Side-chain replacements in an antibody Fv modelled against a HicB family protein

The target was a bacterial HicB family protein, possibly a single domain of it, with this sequence: MTYKGYTGRVEFDDEAMTFHGEVIGIRDVVTFQGKTVNELEKAFHDSVDDYLDMCKSRGEEPEKPFSGSSW

The starting design was an antibody Fv with these heavy and light variable domains: VH: EVQLLESGGGLEQPGGSLRLSCVVSGFTFSKYDMNWVRQAPGKGLEWVAIILKNGDDTYHADSVKGRFTISRDDSKNTLFLQMNNLRAEDTAVYYCTTDINNPDLAGLVFWGQGTLVTVSS VL: DIVMTQSPLSLPVSPGEPASISCRSTQSPPGGLPMLVDWYLQKPGQSPQLLIYLISKRASGVPDRFSGSGSGTYFTLKISRVEAEDFGVYYCVQSTEYPYTFGQGTKLEIK

The predicted pose of the binder on its target:
Amino acid sequence: MTYKGYTGRVEFDDEAMTFHGEVIGIRDVVTFQGKTVNELEKAFHDSVDDYLDMCKSRGEEPEKPFSGSSW
Amino acid sequence: EVQLLESGGGLEQPGGSLRLSCVVSGFTFSKYDMNWVRQAPGKGLEWVAIILKNGDDTYHADSVKGRFTISRDDSKNTLFLQMNNLRAEDTAVYYCTTDINNPDLAGLVFWGQGTLVTVSS
Amino acid sequence: DIVMTQSPLSLPVSPGEPASISCRSTQSPPGGLPMLVDWYLQKPGQSPQLLIYLISKRASGVPDRFSGSGSGTYFTLKISRVEAEDFGVYYCVQSTEYPYTFGQGTKLEIK
């Protein structure tokens, strides 16, 4: 799944009975989860937004996965 | 002992309103998502709505969206369904049910006995 | 919306015989994710009761004569030997995404 240029890799964890995801292609660890695909997608969007807000509050430039390959 | 007790069903005319209640005991109500599921007489099960345990997120079936509103009061262990602008196709037994998502058990685990809603002109 | 289609809709069976019920979805979840499929039994005059969750896991107190299997868009509930308390209507349901959608039901009835 994708949001604001970020990609989330997702899987189902049958031990936790939940869908899990991780934003790939950045150094920071950004994870999310949800019991349905709907909640998982919302959690993904929220986690990306929180990451961007954190970067902004610290005065840091957010890392751009794959689009940052323009470097 | 887990108990889910629905109430508020009855006979109503098209365009009318009803409010269903489901009083829950025997588990920590605030920890679980809650659903309404209905069954028209002689028909199968139809999911109506869910309210998540945080109380902020709700989802409704398209057939009831804009007319029905699910809500909860965790201080009273009570689930609600406000039913406005009723139609004949809303005639059904309405069940409240607990949505559990634990490693050892998941799904619609606890069900009430249902309350009958009849909508007829 | 994901449509769940059950087959057969009526299944006459003698006690002691096996039974098999299928459930087919219109689509798979993205990214190779599994469909979250559960099975319920509704006995006459009763509320539904959970039998199987996550395709193949038996709920507490469900006898081991009940088994679930499947992947992709095709799922099966099997009863190895039907007993008197097994008669009623069986439903599959997907809870992968909203709306949750039930199959039409399969009535397991005495032959």
């Amino acid at each position: 799944m994708t949001y604001k240029g970020y990609t989330g890799r997702v899987e189902f964890d049958d031990e936790a009975m939940t869908f899990h995801g991780e934003v790939i292609g950045i150094r920071d660890v950004v994870t999310f989860q949800g019991k349905t695909v709907n909640e998982l997608e919302k959690a993904f969007h929220d986690s990306v937004d929180d990451y961007l807000d954190m970067c902004k509050s610290r005065g840091e430039e957010p890392e751009k996965p794959f689009s940052g390959s323009s470097w | 002992e887990v108990q889910l007790l629905e109430s508020g069903g009855g006979l109503e005319q098209p365009g009318g309103s009803l409010r269903l209640s489901c009083v829950v005991s025997g588990f920590t109500f605030s920890k679980y998502d809650m659903n309404w599921v209905r069954q028209a007489p002689g028909k199968g099960l139809e999911w109506v709505a869910i309210i998540l345990k945080n109380g902020d997120d709700t989802y409704h079936a398209d057939s009831v969206k804009g007319r029905f509103t699910i809500s909860r009061d965790d201080s009273k262990n009570t689930l609600f369904l406000q039913m406005n602008n009723l139609r004949a196709e809303d005639t059904a037994v309405y069940y409240c049910t607990t949505d559990i998502n634990n490693p050892d058990l998941a799904g619609l685990v606890f069900w009430g006995q249902g309350t009958l809603v009849t909508v007829s002109s | 919306d994901i449509v769940m289609t059950q087959s057969p809709l009526s299944l006459p069976v003698s006690p002691g015989e096996p039974a098999s019920i299928s459930c087919r979805s219109t689509q798979s979840p993205p990214g190779g994710l599994p469909m979250l499929v559960d099975w319920y039994l509704q006995k006459p005059g009763q509320s539904p009761q959970l039998l199987i969750y996550l395709i193949s896991k038996r709920a507490s107190g469900v006898p081991d004569r009940f088994s679930g299997s499947g992947s992709g868009t095709y799922f099966t509930l099997k009863i190895s030997r039907v007993e008197a308390e097994d008669f009623g209507v069986y439903y599959c349901v997907q809870s992968t995404e909203y709306p949750y959608t039930f199959g039409q039901g399969t009535k397991l009835e005495i032959k």

The site had two neighbouring parts. One was a largely hydrophobic strand surface formed by target Val10, Glu11, Phe12, Met17 and Phe19. The other, more polar, ran from loop residues Lys35 and Thr36 into a helix carrying Val37, Asn38 and Glu39. Light CDR1 and CDR2 lay over the strands, light CDR3 followed the loop into the helix, and the heavy chain reached Lys35, Glu39 and Met17.

Every structure and binding outcome here came from computation, and nothing was measured. Antibody residues are labelled heavy or light and numbered sequentially along each chain; all others are the target's. Each trial was built on the current lead, the best design up to that point, and compared with it.

The first trial evaluated light Leu36Ser, in CDR1, and the result was predicted to bind far more loosely than the starting design. The leucine had packed against target Phe12 and Phe19, whereas the serine variant could not be placed on the target with confidence. Serine is short and polar, so it probably left those rings without a hydrophobic partner. The leucine stayed.

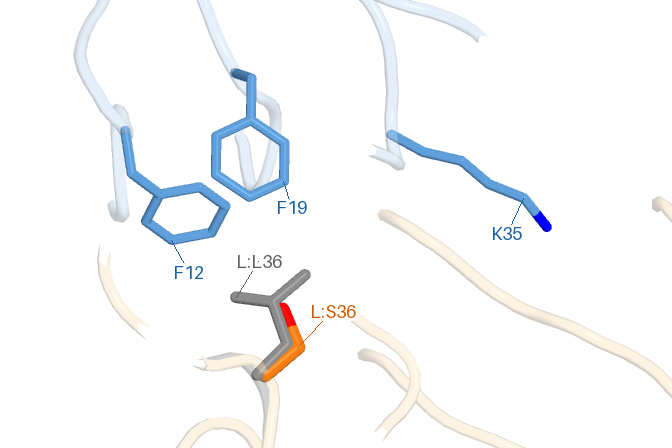
Light Leu36Ser laid onto the earlier pose near target Phe12, Phe19 and Lys35, with the old side chain gray, the new one orange and target residues blue. Only one of the repeated predictions is pictured each time, with dashes for its possible hydrogen bonds; the text counts only contacts that most of the models share.

Heavy Asp99Tyr together with light Tyr98Phe, one in each CDR3, was expected to lower affinity sharply. Heavy Asp99 had formed a salt bridge with Lys35. Light Tyr98 had lain against Thr36 and Asn38, hydrogen bonding to Glu39 and, through its backbone, to Asn38. The pair removed a charge and a hydroxyl from the polar part of the site, and no reliable pose remained. Either could have been responsible, and neither was kept.

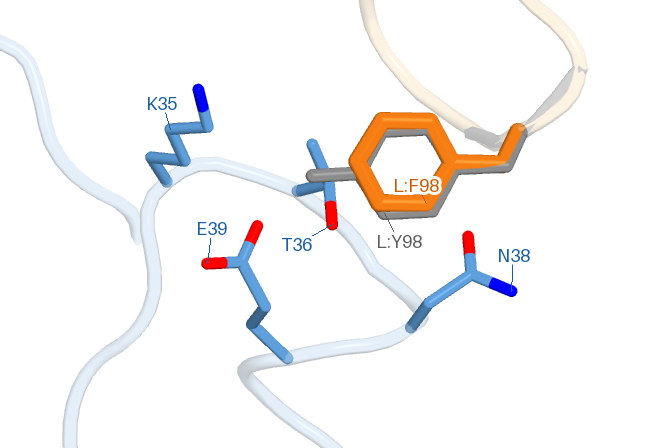
Light Tyr98Phe laid onto the earlier pose, with target Lys35, Thr36, Asn38 and Glu39.

Modelling light Leu36Asp suggested poorer binding, and it was discarded. The leucine's packing on Phe12 and Phe19 again gave way to an uncertain pose. A carboxylate is costly to bury against aromatic rings, and serine and aspartate together implied that this position needed a nonpolar side chain. The contacts did not explain why aspartate did less harm than serine.

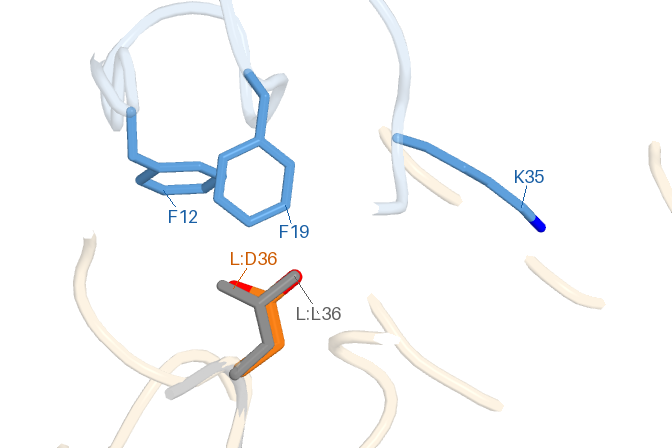
Light Leu36Asp laid onto the earlier pose, with target Phe12, Phe19 and Lys35.

Taken alone, light Glu97Val in CDR3 was predicted to bind about as tightly as the current lead. The glutamate had only grazed Thr36 and Asn38, while the valine packed against Val37. Nearby, light Pro30 gained Val37, light Thr96 gained Phe19, light Pro34 moved from Phe12 to Phe19, and light Leu33 lost Glu11. Gains and losses may have cancelled, and the lead was unchanged.

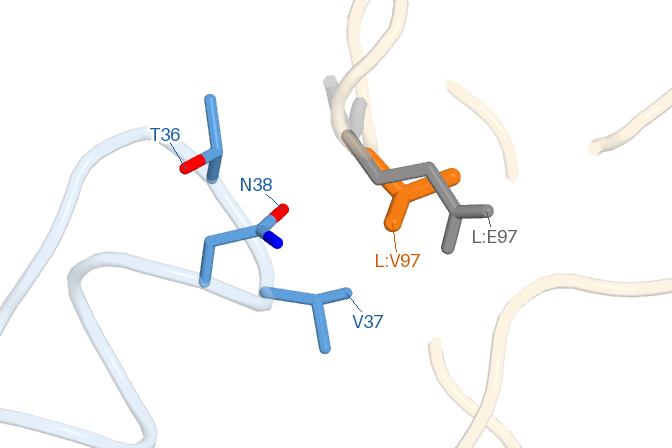
Light Glu97Val with target Thr36, Val37 and Asn38.

Heavy Leu52Tyr, in CDR2, was flagged for a large predicted loss of affinity. The leucine had rested against Glu39, and with tyrosine there was no trustworthy binding arrangement. A long, rigid phenol may not have fitted the space beside the helix, so the replacement was dropped.

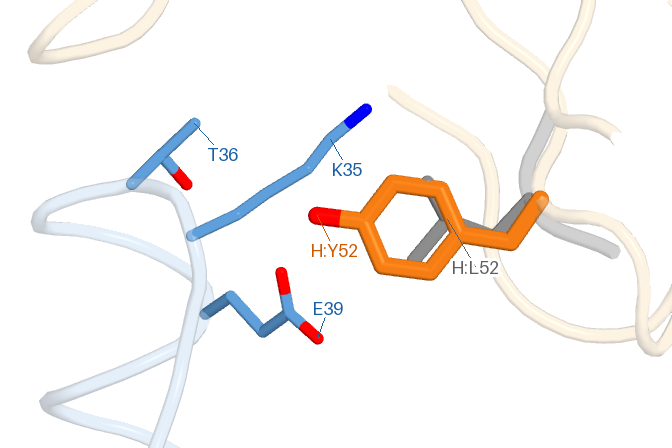
Heavy Leu52Tyr with target Lys35, Thr36 and Glu39.

Next came light Gly31Asp, in CDR1, which gave a tighter predicted binder. The glycine had made no lasting contact with the target. The aspartate hydrogen bonded to the backbone of Met1 and packed against Met1 and Val10, while neighbouring light Pro30 settled on Val37. A short polar side chain apparently gave this loop an extra hold at the edge of the strand surface. This variant became the current lead.

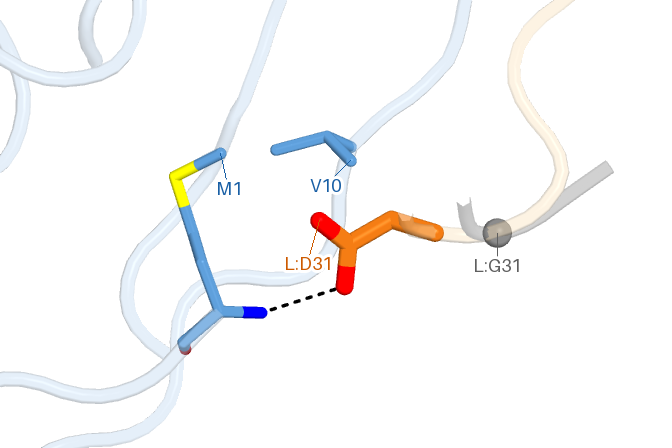
Light Gly31Asp with target Met1 and Val10.

Heavy Asp33Arg in CDR1, combined with light Thr96Asp in CDR3, was expected to reduce affinity greatly. Heavy Asp33 had paired with Lys35, although it also sat near the like charge of Glu39, and light Thr96 had made a backbone-to-backbone hydrogen bond with Val37. The variant had no dependable pose. Arginine might have repelled Lys35, and aspartate might have been uncomfortable beside nonpolar Val37, but the effects could not be separated. Both were discarded.

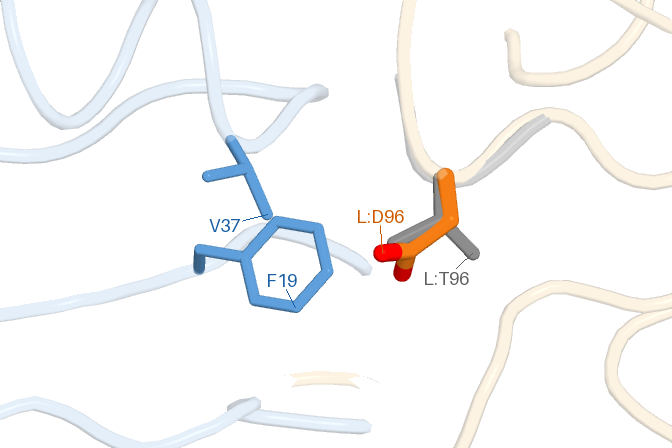
Light Thr96Asp laid onto the earlier pose, with target Phe19 and Val37.

The calculation for light Tyr53Phe, a framework replacement, suggested essentially unchanged binding. The tyrosine had packed on Met17, whereas the phenylalanine made no consistent contact. Neither the hydroxyl nor this packing seemed to contribute much, and the lead kept its tyrosine.

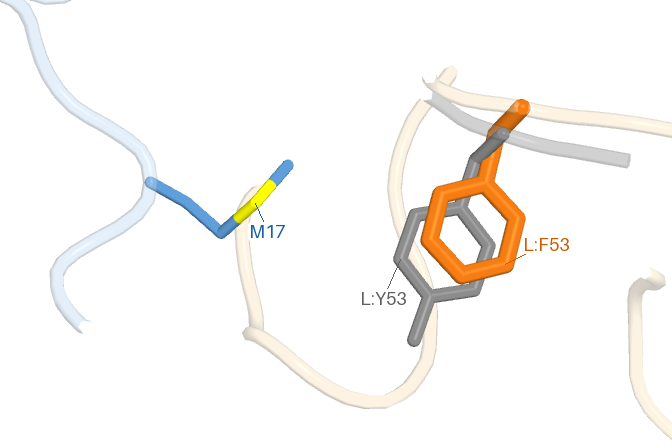
Light Tyr53Phe with target Met17.

A variant carrying both light Asp31Val and light Tyr53Phe was predicted to bind less tightly than the current lead. The valine lost the aspartate's hydrogen bond to Met1 and its packing on Met1 and Val10, while the phenylalanine this time stayed against Met17. Since Tyr53Phe alone had been about neutral, Asp31Val was the likelier cause. Like glycine, valine has no side-chain group that can hydrogen bond. The pair was not carried forward.

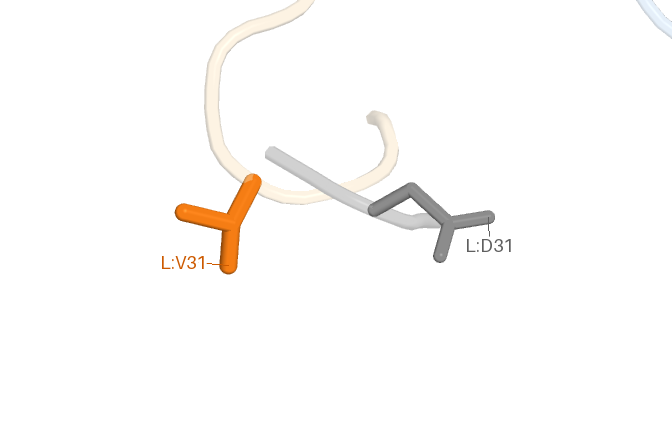
Light Asp31Val, with the old binder laid onto the new pose and no target residue close enough to be drawn.

Heavy Leu52Phe was flagged for a predicted loss of affinity. The phenylalanine packed on Glu39 as leucine had, and heavy Asp33 was no longer close to that like charge, so the contacts offered no clear explanation. Since tyrosine had also fared poorly, the position seemed to prefer a smaller, more flexible side chain to a ring. Leucine was retained.

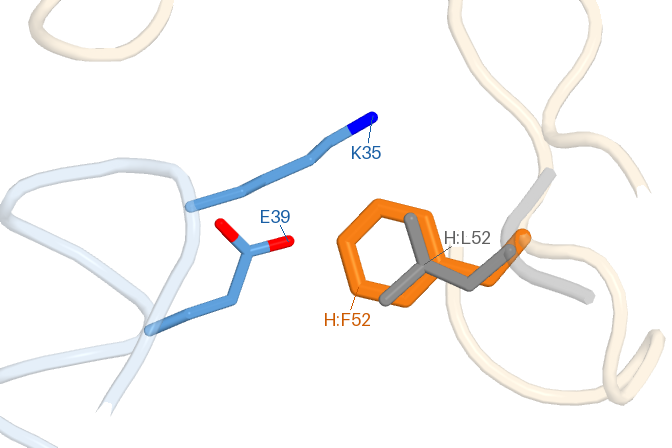
Heavy Leu52Phe with target Lys35 and Glu39.

The following trial evaluated light Ser95Gly, in CDR3, and the result was about as tight a binder as the current lead in the model. Both residues only brushed Lys35 and Thr36, suggesting that the serine hydroxyl did little at the interface. The lead stood.

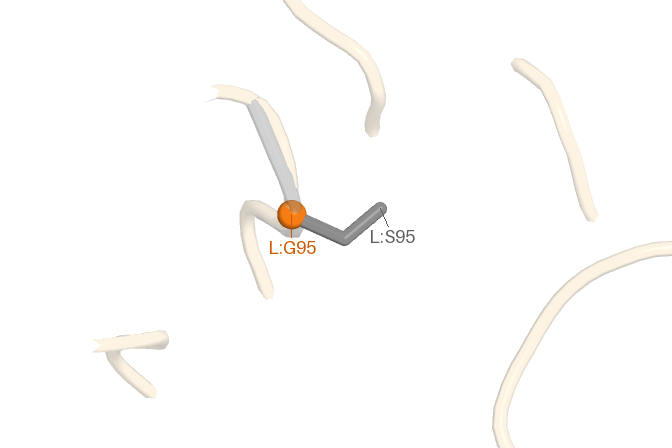
Light Ser95Gly, with no target residue close enough to be drawn.

Light Pro34Arg in CDR1 with light Leu54Met in CDR2 was expected to weaken binding severely. The proline had packed on Phe12 and the leucine on Phe12 and Met17, and the variant could not be positioned convincingly. Arginine brought charge to a hydrophobic surface and removed the proline's constraint on the loop, while methionine changed the shape of the packing. Their separate effects were unknown, and neither was adopted.

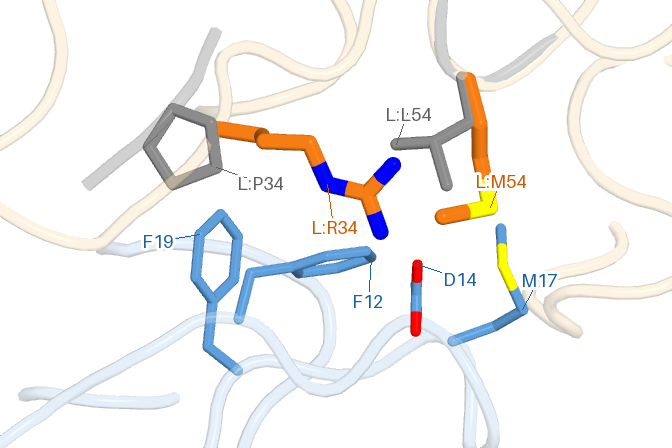
Light Leu54Met and Pro34Arg laid onto the earlier pose, with target Phe12, Asp14, Met17 and Phe19.

Modelling light Ser95Arg suggested little change in binding. The serine had been in marginal contact with Lys35 and Thr36, and the arginine merely skimmed Thr36. Light Glu97 gained packing on Val37, light Tyr53 left Met17, and heavy Asp33 was no longer near Glu39. With glycine and arginine both tolerated, this side chain probably played little part in recognition. Serine remained.

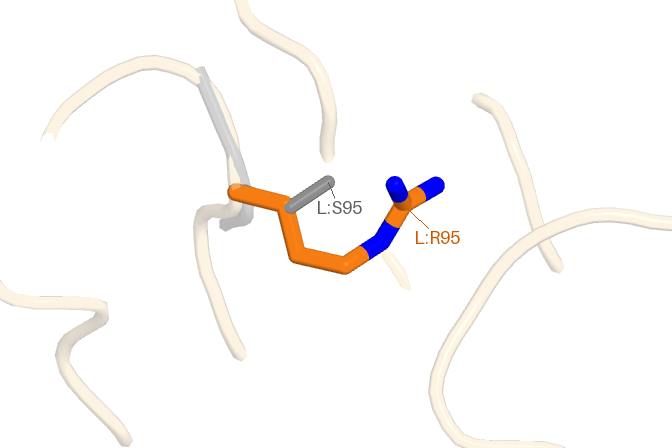
Light Ser95Arg, with no target residue close enough to be drawn.

On its own, light Glu97Tyr was predicted to bind more tightly than the current lead, and it was carried forward. In place of the glutamate's glancing contact with Thr36 and Asn38, the tyrosine packed on Val37. Light Thr96 also packed there, and heavy Asp33 was no longer close to Glu39. Valine at light position 97 had reached Val37 without a net gain, so the broader ring may have covered it better, although valine had been tried before light Asp31 was present.

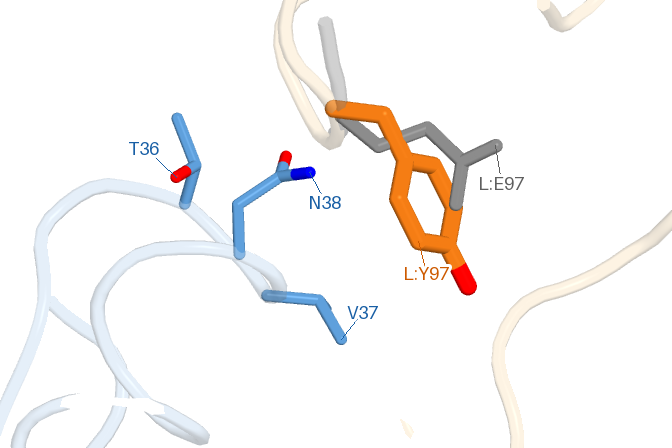
Light Glu97Tyr with target Thr36, Val37 and Asn38.

Heavy Tyr59Trp in CDR2 with heavy Asp99Glu in CDR3 was flagged for a predicted gain in affinity. The tyrosine had packed on Glu39, and the larger tryptophan spanned Asn38 and Glu39. The glutamate packed against Lys35 in place of the aspartate's salt bridge. Heavy Asp57 reached Lys42 and heavy Leu52 regained Glu39. Against that, heavy Asp33 was near Glu39 again, light Asp31 lost its hydrogen bond to Met1, and light Thr96 lost its packing on Val37. Wider coverage of the helix may have outweighed these costs, but neither replacement could be credited alone. Both entered the lead.

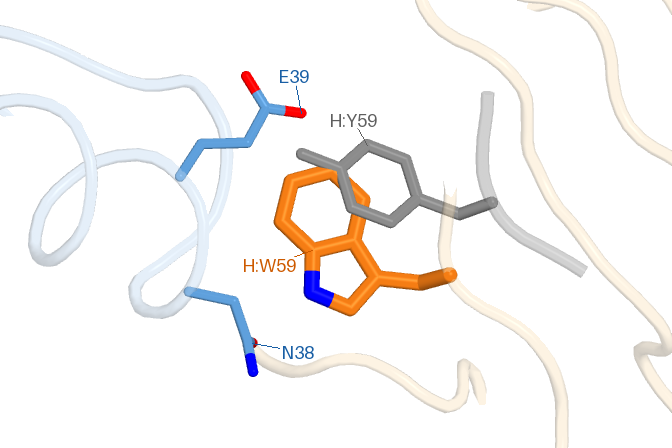
Heavy Tyr59Trp with target Asn38 and Glu39.

Another trial evaluated light Pro29Leu, in CDR1, which gave a looser predicted binder than the current lead. The proline had no persistent target contact, whereas the leucine packed on Phe19. Heavy Asn101 and Ala106 gained packing on Met17, but light Asp31 lost Val10. The proline may have helped shape the loop, in which case the added contacts did not repay its removal. It was left in place.

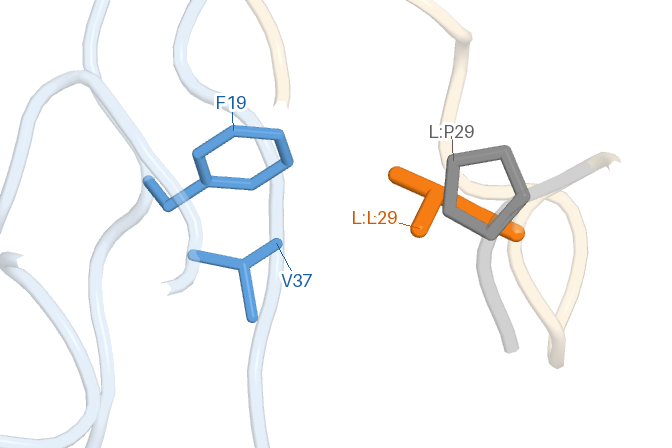
Light Pro29Leu with target Phe19 and Val37.

The best design overall carried light Gly31Asp and Glu97Tyr with heavy Tyr59Trp and Asp99Glu. It was predicted to bind far better than the start, with moderate confidence in the modelled interface. Its sequence was: VH: EVQLLESGGGLEQPGGSLRLSCVVSGFTFSKYDMNWVRQAPGKGLEWVAIILKNGDDTWHADSVKGRFTISRDDSKNTLFLQMNNLRAEDTAVYYCTTEINNPDLAGLVFWGQGTLVTVSS VL: DIVMTQSPLSLPVSPGEPASISCRSTQSPPDGLPMLVDWYLQKPGQSPQLLIYLISKRASGVPDRFSGSGSGTYFTLKISRVEAEDFGVYYCVQSTYYPYTFGQGTKLEIK

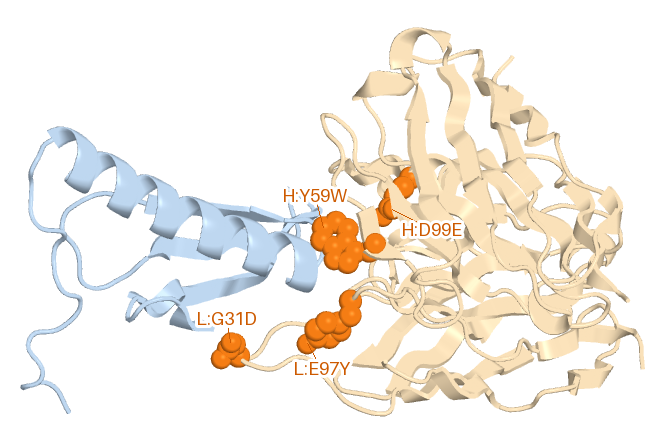
The whole final complex, with the target pale blue, the binder pale orange and the side chains that differ from the start as orange spheres.

On the strand surface, the predictions favored nonpolar packing around Phe12 and Phe19, most clearly from light Leu36, supported by light Leu33, Pro34 and Leu54. At its edge they preferred aspartate at light position 31 to glycine or valine, although its hydrogen bond to Met1 did not persist. Along the helix they favored light Tyr97 on Val37, a compact heavy Leu52 beside Glu39, and heavy Trp59 over Asn38 and Glu39, the last tested only together with heavy Glu99. The best model also kept acidic heavy residues 33 and 99 beside Lys35, a salt bridge from heavy Asp57 to Lys42, and hydrogen bonds from light Thr96 and Tyr98 and heavy Asn101, though none of these was tested in isolation. Light positions 53 and 95 tolerated the replacements tried. The predictions argued against polar or charged residues at light position 36, aromatic rings at heavy position 52, and trading light Pro29 for extra hydrophobic contact, and more tentatively against removing the negative charge around Lys35.